User: The target is immunity protein 50 of a polymorphic toxin system, from Streptomycetaceae, and the starting design is a 93-residue minibinder. How does it sit?

Target: MNAEKIEYPKLDGFANVYLEDSFVLQVKATPGYLAFDVELVLTPQHPAYHPPAPGEQACYARATIEFPEVRNLVWSGQGTPPAVDASGSKDYGGIDALFWTGSAFHLEGDWGAIDVASALPVIRLLPET

Starting design: QVPLDRRQLRHILRLLMLPDDGYRERFAAKIAAASSDPARRQHRYDRLANQFRLVLDNDAAAEYLSRLSDADRATIRRKARELLAIVEAAQAQ

Backbone model:
């Protein structure tokens, strides 16, 4: 029996989002700190949920996903170039996986894979603009 | 018809940027590692299928694709069809 894997919907604050459907706009990694700037997909059960805007496929909210108290970070595949649309907007794809391994959080996406030893991540919604 | 959302445009562009080598296998592995929760797994499959069907069948997507080169349009449609087939196989299980 190995350490229990905890998938992100069971993390406090993560039950009512779909990270896989979200769009990573930037990954910021500096000593002690990891954060994802995202266009986050909210489920109808999320307190900030609103019906999708005309022409949108989901409820999107700008957010950061912050990993505090980073003790160790390994990023495989760092430097993958973003997709850039005609307006100059960038995205790195979604977060295809986020789970606790028993000792660190593991994340995967088109931007690579990150193993980060940190305290519990926090989603912070930004005001709509 | 409703114009494509900027996020749908990003999905189309990402299909074009996928390396031709091995993308089906990498995608199959990605969705095989999907959530252990059946409802969340099914939601992801349905959403992916809808996004690929949008590329193939939606009028606004067809209009956008008509502005691309013949080669790019064919590449995007081919990749969308192949990835859709993988999702549909996963949905059937």
């Amino acid at each position: 029996m190995n350490a229990e894997k905890i998938e992100y919907p069971k993390l406090d604050g993560f039950a009512n989002v779909y990270l896989e459907d979200s769009f990573v706009l930037q990954v910021k990694a500096t000593p002690g700190y990891l954060a994802f700037d995202v266009e986050l997909v909210l489920t109808p059960q999320h307190p900030a949920y609103h019906p999708p805007a005309p022409g949108e496929q989901a409820c999107y909210a700008r957010a950061t996903i912050e990993f505090p108290e980073v003790r160790n970070l390994v990023w495989s595949g760092q430097g993958t170039p973003p997709a850039v649309d005609a307006s100059g907007s960038k995205d790195y794809g979604g977060i295809d996986a986020l789970f606790w391994t028993g000792s660190a959080f593991h994340l995967e996406g088109d931007w690579g894979a990150i193993d980060v030893a940190s305290a519990l991540p926090v989603i912070r919604l930004l005001p709509e603009t | 018809q409703v114009p494509l959302d900027r996020r749908q445009l990003r999905h189309i562009l990402r299909l074009l940027m996928l390396p031709d080598d091995g993308y089906r296998e990498r995608f199959a592995a990605k969705i095989a590692a999907a959530s252990s929760d059946p409802a969340r797994r099914q939601h992801r499959y349905d959403r992916l299928a809808n996004q690929f069907r949008l590329v193939l069948d939606n009028d606004a997507a067809a209009e956008y694709l008509s502005r691309l080169s013949d080669a790019d349009r064919a590449t995007i449609r081919r990749k969308a069809r192949e990835l859709l087939a993988i999702v549909e196989a996963a949905q059937a299980q």

Expert: The structures, and the effect of each sequence change, come from computation rather than measurement. The binder faces an acidic surface. In its first helix, R7 lies against target F23 and Y60 and pairs with E39 and E56. In the second, K30 pairs with target D96 and D110. Loop residues S35 and S36 hydrogen-bond to target E7. From the third helix, R40 and H43 meet target Y18, while R44 and R47 form salt bridges with target D96 and D21, respectively.

User: What does V2G/S35H/R40F do to the binder?

Expert: V2, in the opening loop, has no stable contact, and S35 bonds to target E7. R40 rests on target P9 and Y18 and hydrogen-bonds to Y8 and the backbone of A15 and V17. The candidate ranks worse. H35 trades target E7 for Y8, P9 and E20, while F40 packs without the hydrogen bonds. Losing polar contacts may be the cost, though no single substitution can be blamed.

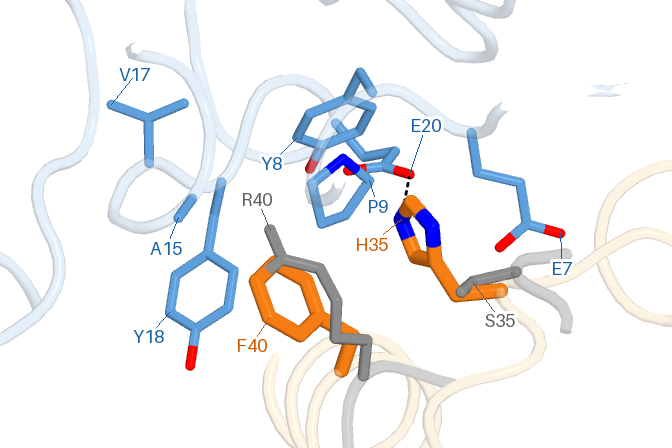
R40F and S35H, old side chains gray and new ones orange, with target residues including E7, Y8, Y18 and E20 in blue. Throughout, dashed lines are the polar contacts of just the one model drawn; some don't hold up in repeat predictions, and the text doesn't count them.

User: And Q1G?

Expert: Q1, at the binder's tip, has no lasting hold on the target. The ranking is essentially unchanged. Glycine makes no contact either, and the starting sequence remains the working design.

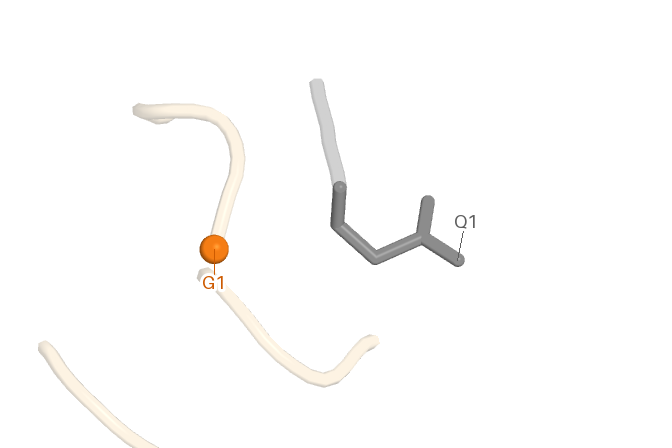
Q1G, with the old binder overlaid on the new pose and no target residue near enough to draw.

User: What about R7K?

Expert: R7 occupies the patch formed by target F23, E39, E56 and Y60. Lysine gives a better predicted binder, which becomes the working design. It keeps both salt bridges and adds packing against target E56. Nearby, binder P3 and L4 engage target Q57, and binder R6 bonds backbone to backbone with target G55. The shorter cation may let the opening loop settle closer.

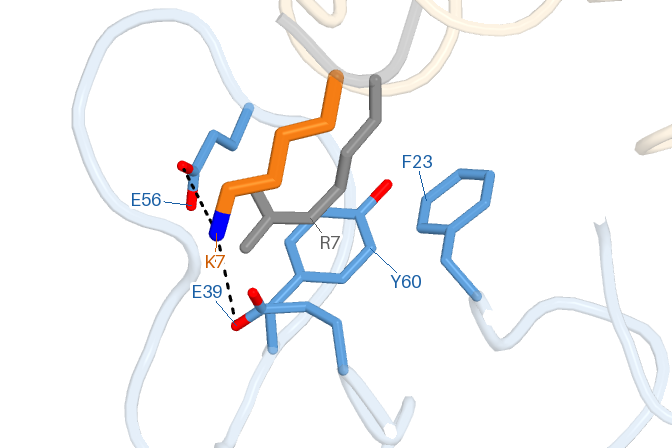
R7K with target F23, E39, E56 and Y60.

User: How does P3R fare?

Expert: P3 rests against target Q57. This substitution is expected to reduce affinity sharply. Arginine only grazes target G55, and binder L4 and D5 lose their bonds to target Q57. Proline's rigidity probably helps shape this loop.

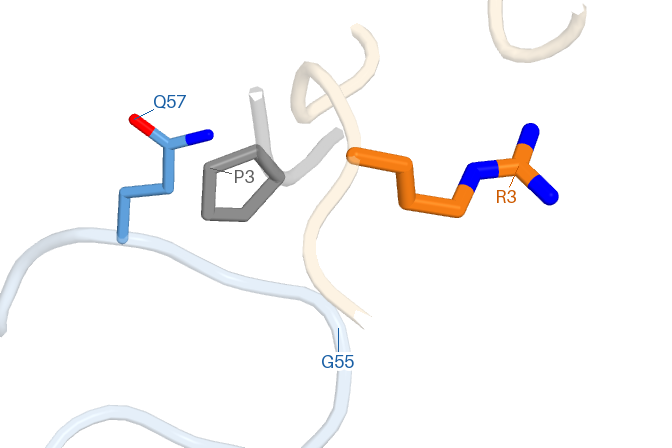
P3R with target G55 and Q57, the old binder overlaid on the new pose.

User: What happens with K30H?

Expert: K30 bridges target D96 and D110 from the second helix. The candidate ranks far worse. It cannot be placed on the target with confidence, so there are no new contacts to interpret. Histidine, shorter and mostly neutral, is plausibly a poor partner for two carboxylates.

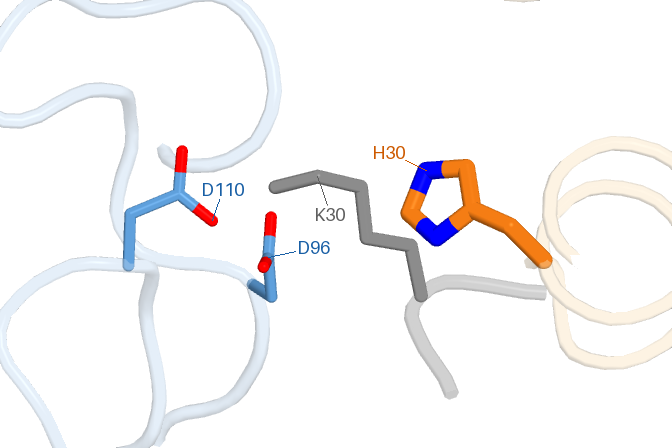
K30H with target D96 and D110.

User: And R14S/R26Q/R67P?

Expert: In the working design, first-helix R14 forms a salt bridge with target D91, second-helix R26 brushes target D110, and fourth-helix R67 has no stable contact. The result is a poorer predicted binder. S14 meets target A83 and the backbone of V84, while Q26 and P67 find no partner. Lost positive charge or a proline within a helix could be responsible, and this candidate cannot separate them.

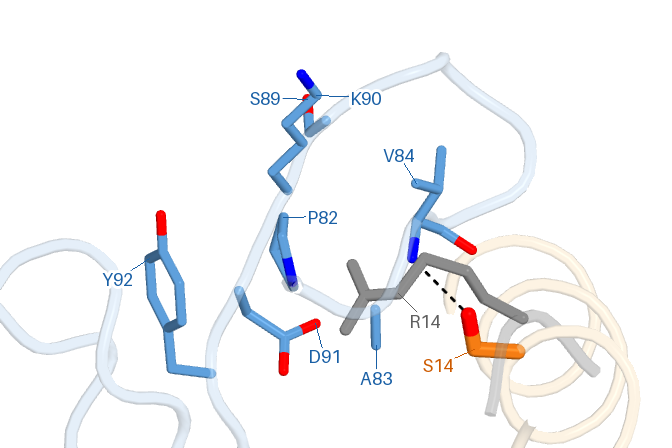
R14S with target residues including A83, V84 and D91.

User: What of L4Y/K7N/R47L?

Expert: L4's backbone bonds to target Q57, K7 pairs with target E39 and E56, and R47 holds target D21 and Y60. Together the substitutions rank far worse. The binder shifts: Y4 loses contact, N7 keeps only the packing on the aromatic rings, and L47 lies against target D21 and Q57. Giving up salt bridges in two places is a likely contributor.

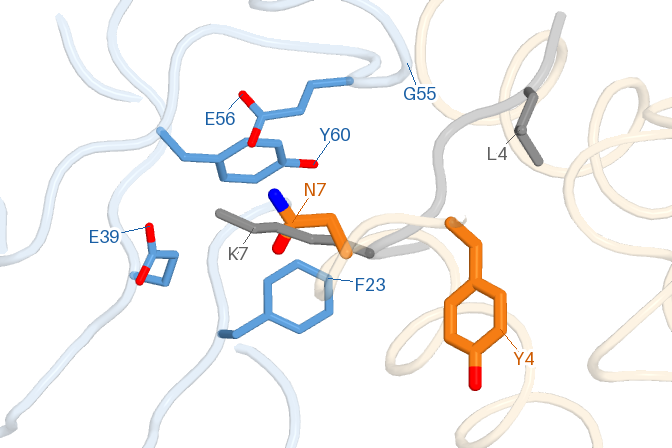
K7N and L4Y with target F23, E39, G55, E56 and Y60.

User: How about L4Y/R14S/S36V?

Expert: L4 bonds to target Q57, R14 to target D91, and S36 to target E7 through both backbone and side chain. A large reduction in affinity is expected. Y4 skims target G55 and Q57, S14 rests on target A83, and V36 keeps the backbone bond but has no hydroxyl to offer. Any of these losses could matter.

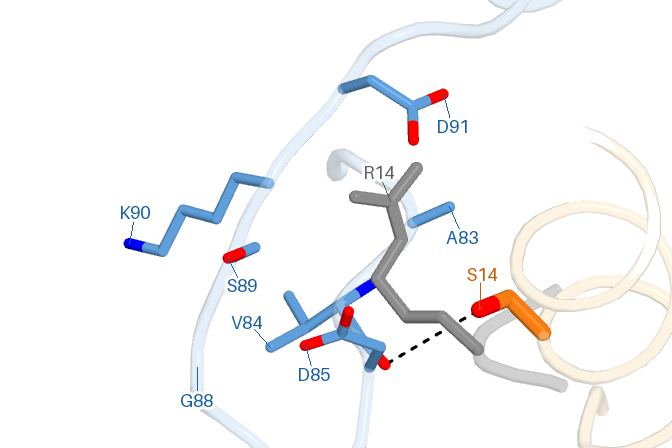
R14S with target residues including A83, D85 and D91.

User: What does K30L do?

Expert: K30 pairs with target D96 and D110. Leucine ranks worse than the working design, though by less than histidine does. It still lies against target D96 but forms neither salt bridge, and a new one from binder R26 to D96 does not make up the difference. Both replacements suggest that position 30 needs its charge.

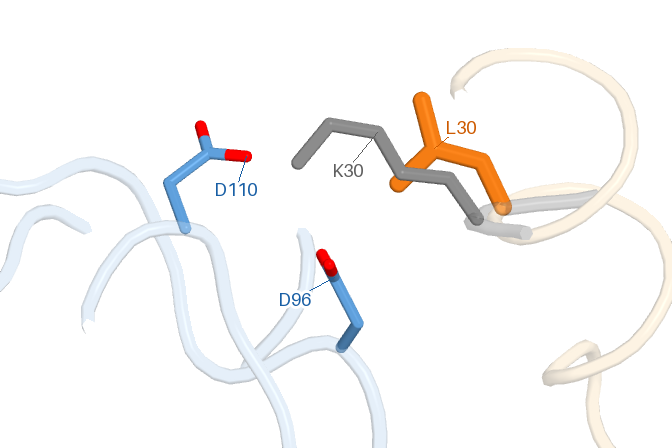
K30L with target D96 and D110.

User: And S36V by itself?

Expert: S36 grips target E7 from the loop before the third helix. Valine makes a much poorer predicted binder. It has only a glancing contact with E7 and neither hydrogen bond, so a small polar side chain seems important here. This substitution could be enough to explain the L4Y/R14S/S36V result.

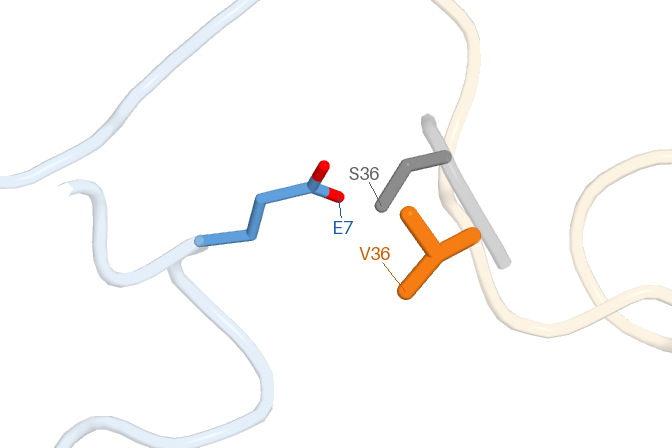
S36V with target E7.

User: What comes of A33I/S35K/R40N?

Expert: Second-helix A33 touches target D96, S35 bonds to target E7, and R40 is anchored around target Y8 and Y18. The combination is expected to reduce affinity. In a shifted pose, I33 meets target Y8 and E20, K35 has no partner, and N40 bonds to the backbone of target A15 and touches T43. As with V2G/S35H/R40F, disturbing the polar network at positions 35 and 40 may be the cause.

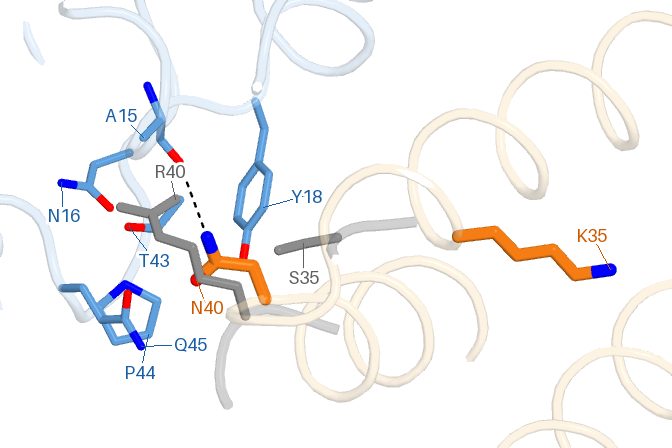
R40N and S35K with target residues including A15, Y18 and T43, the old binder overlaid on the new pose.

User: What about D5H?

Expert: D5, in the opening loop, nestles against target E56, Q57 and Y60, hydrogen-bonding to Y60 and the Q57 backbone. This candidate ranks far worse. Histidine turns to target G55 and E56, the binder moves, and its P3, L4 and R6 lose their holds on target Q57 and G55. Aspartate apparently organizes this segment, even beside an acidic surface.

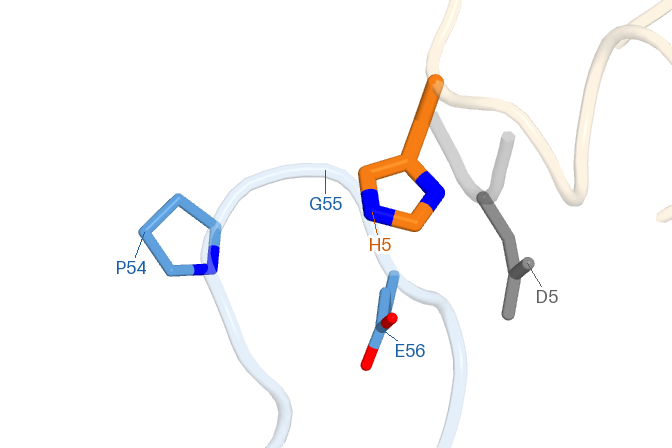
D5H with target P54, G55 and E56, the old binder overlaid on the new pose.

User: And K7E?

Expert: K7 lies on target F23 and Y60 and pairs with E39 and E56. Glutamate is expected to reduce affinity greatly. It still meets both rings and bonds to Y60, but the salt bridges vanish and the pose shifts. Repulsion from the target's glutamates is a likely reason, consistent with lysine and arginine both suiting this site.

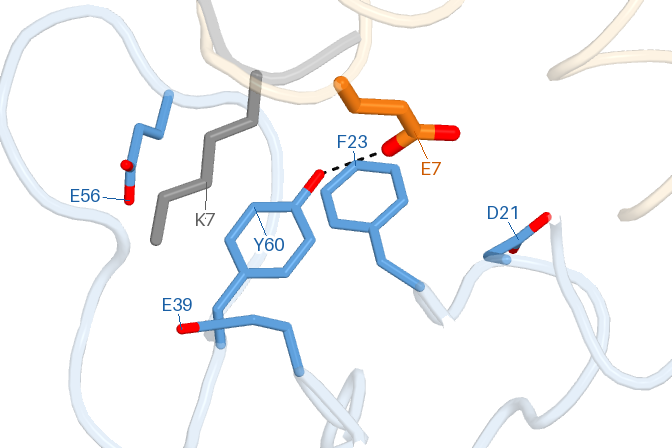
K7E with target D21, F23, E39, E56 and Y60.

User: How does R14S/R47Q/N50L do?

Expert: R14 pairs with target D91, R47 holds target D21 and Y60, and third-helix N50 has no stable contact. The candidate is a better predicted binder and becomes the working design. Yet S14 and L50 have no lasting partner, and Q47 only brushes target D21. The contacts do not explain the gain, and no one substitution can take the credit.

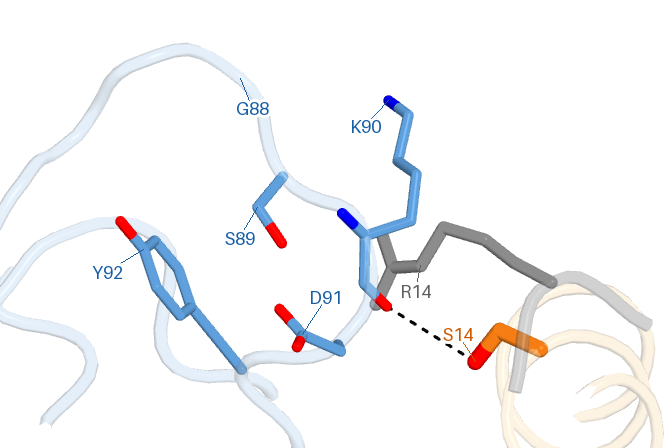
R14S with target G88, S89, K90, D91 and Y92.

User: What about H11N/Y23W/R26Q?

Expert: First-helix H11 rests on target F23. In the second helix, binder Y23 makes no stable contact and R26 now pairs with target D110. Predicted affinity stays about level, so the working design is kept. N11 retains target F23 and bonds to D91, W23 stays out of contact, and Q26 hydrogen-bonds to target D110. The new bonds may offset the lost salt bridge.

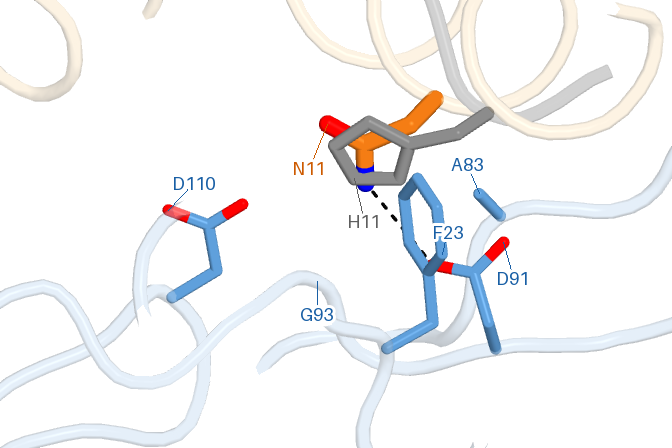
H11N with target F23, A83, D91, G93 and D110.

User: And R67P by itself?

Expert: R67 sits in the fourth helix without a target partner. The candidate ranks worse. Proline has no partner either, but the opening loop's contacts with target G55 and Q57 rearrange. Lacking a backbone amide hydrogen, proline may disrupt the helix and affect the interface indirectly.

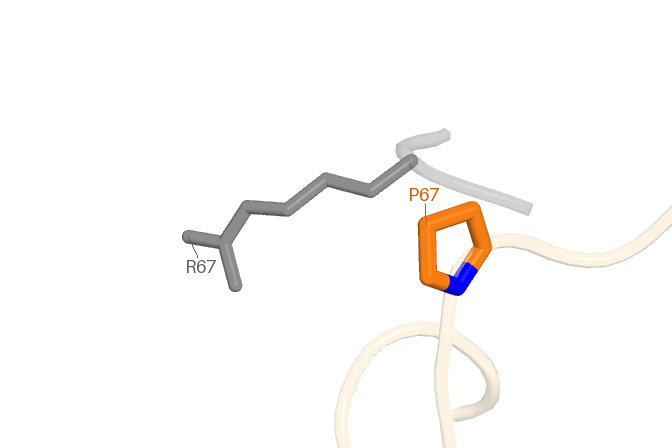
R67P, with no target residue near enough to draw.

User: Which design is best overall?

Expert: The working design, carrying R7K/R14S/R47Q/N50L, ranks far better than the start, and its interface is predicted with confidence.

Final design: QVPLDRKQLRHILSLLMLPDDGYRERFAAKIAAASSDPARRQHRYDQLALQFRLVLDNDAAAEYLSRLSDADRATIRRKARELLAIVEAAQAQ

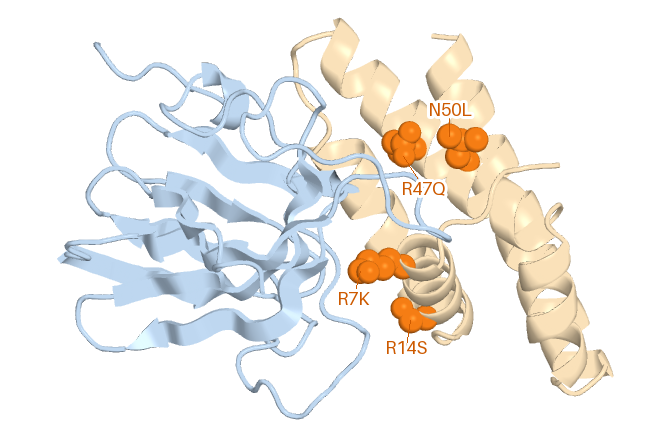
The whole final complex, target pale blue and binder pale orange, with side chains that differ from the start as orange spheres.

User: What does this target want from a binder?

Expert: The predictions favor positive charge at particular sites: lysine at binder position 7, lying across target F23 and Y60 to reach E56, and lysine at 30, pairing with target D96 and D110. They also favor a rigid P3 and a hydrogen-bonding D5 against target Q57, and a small hydroxyl at 36 for target E7. Binder S35 and R40 look worth keeping, though that evidence comes from combined substitutions, and binder H43 and R44 supply polar contacts whose importance is untested.

Not every salt bridge is needed, since the best predicted binder does without those of R14 and R47. What the predictions disfavor is a negative charge at 7, a neutral side chain at 30, valine at 36, bulkier replacements at 3 or 5, and proline in the fourth helix, even where it touches no target residue.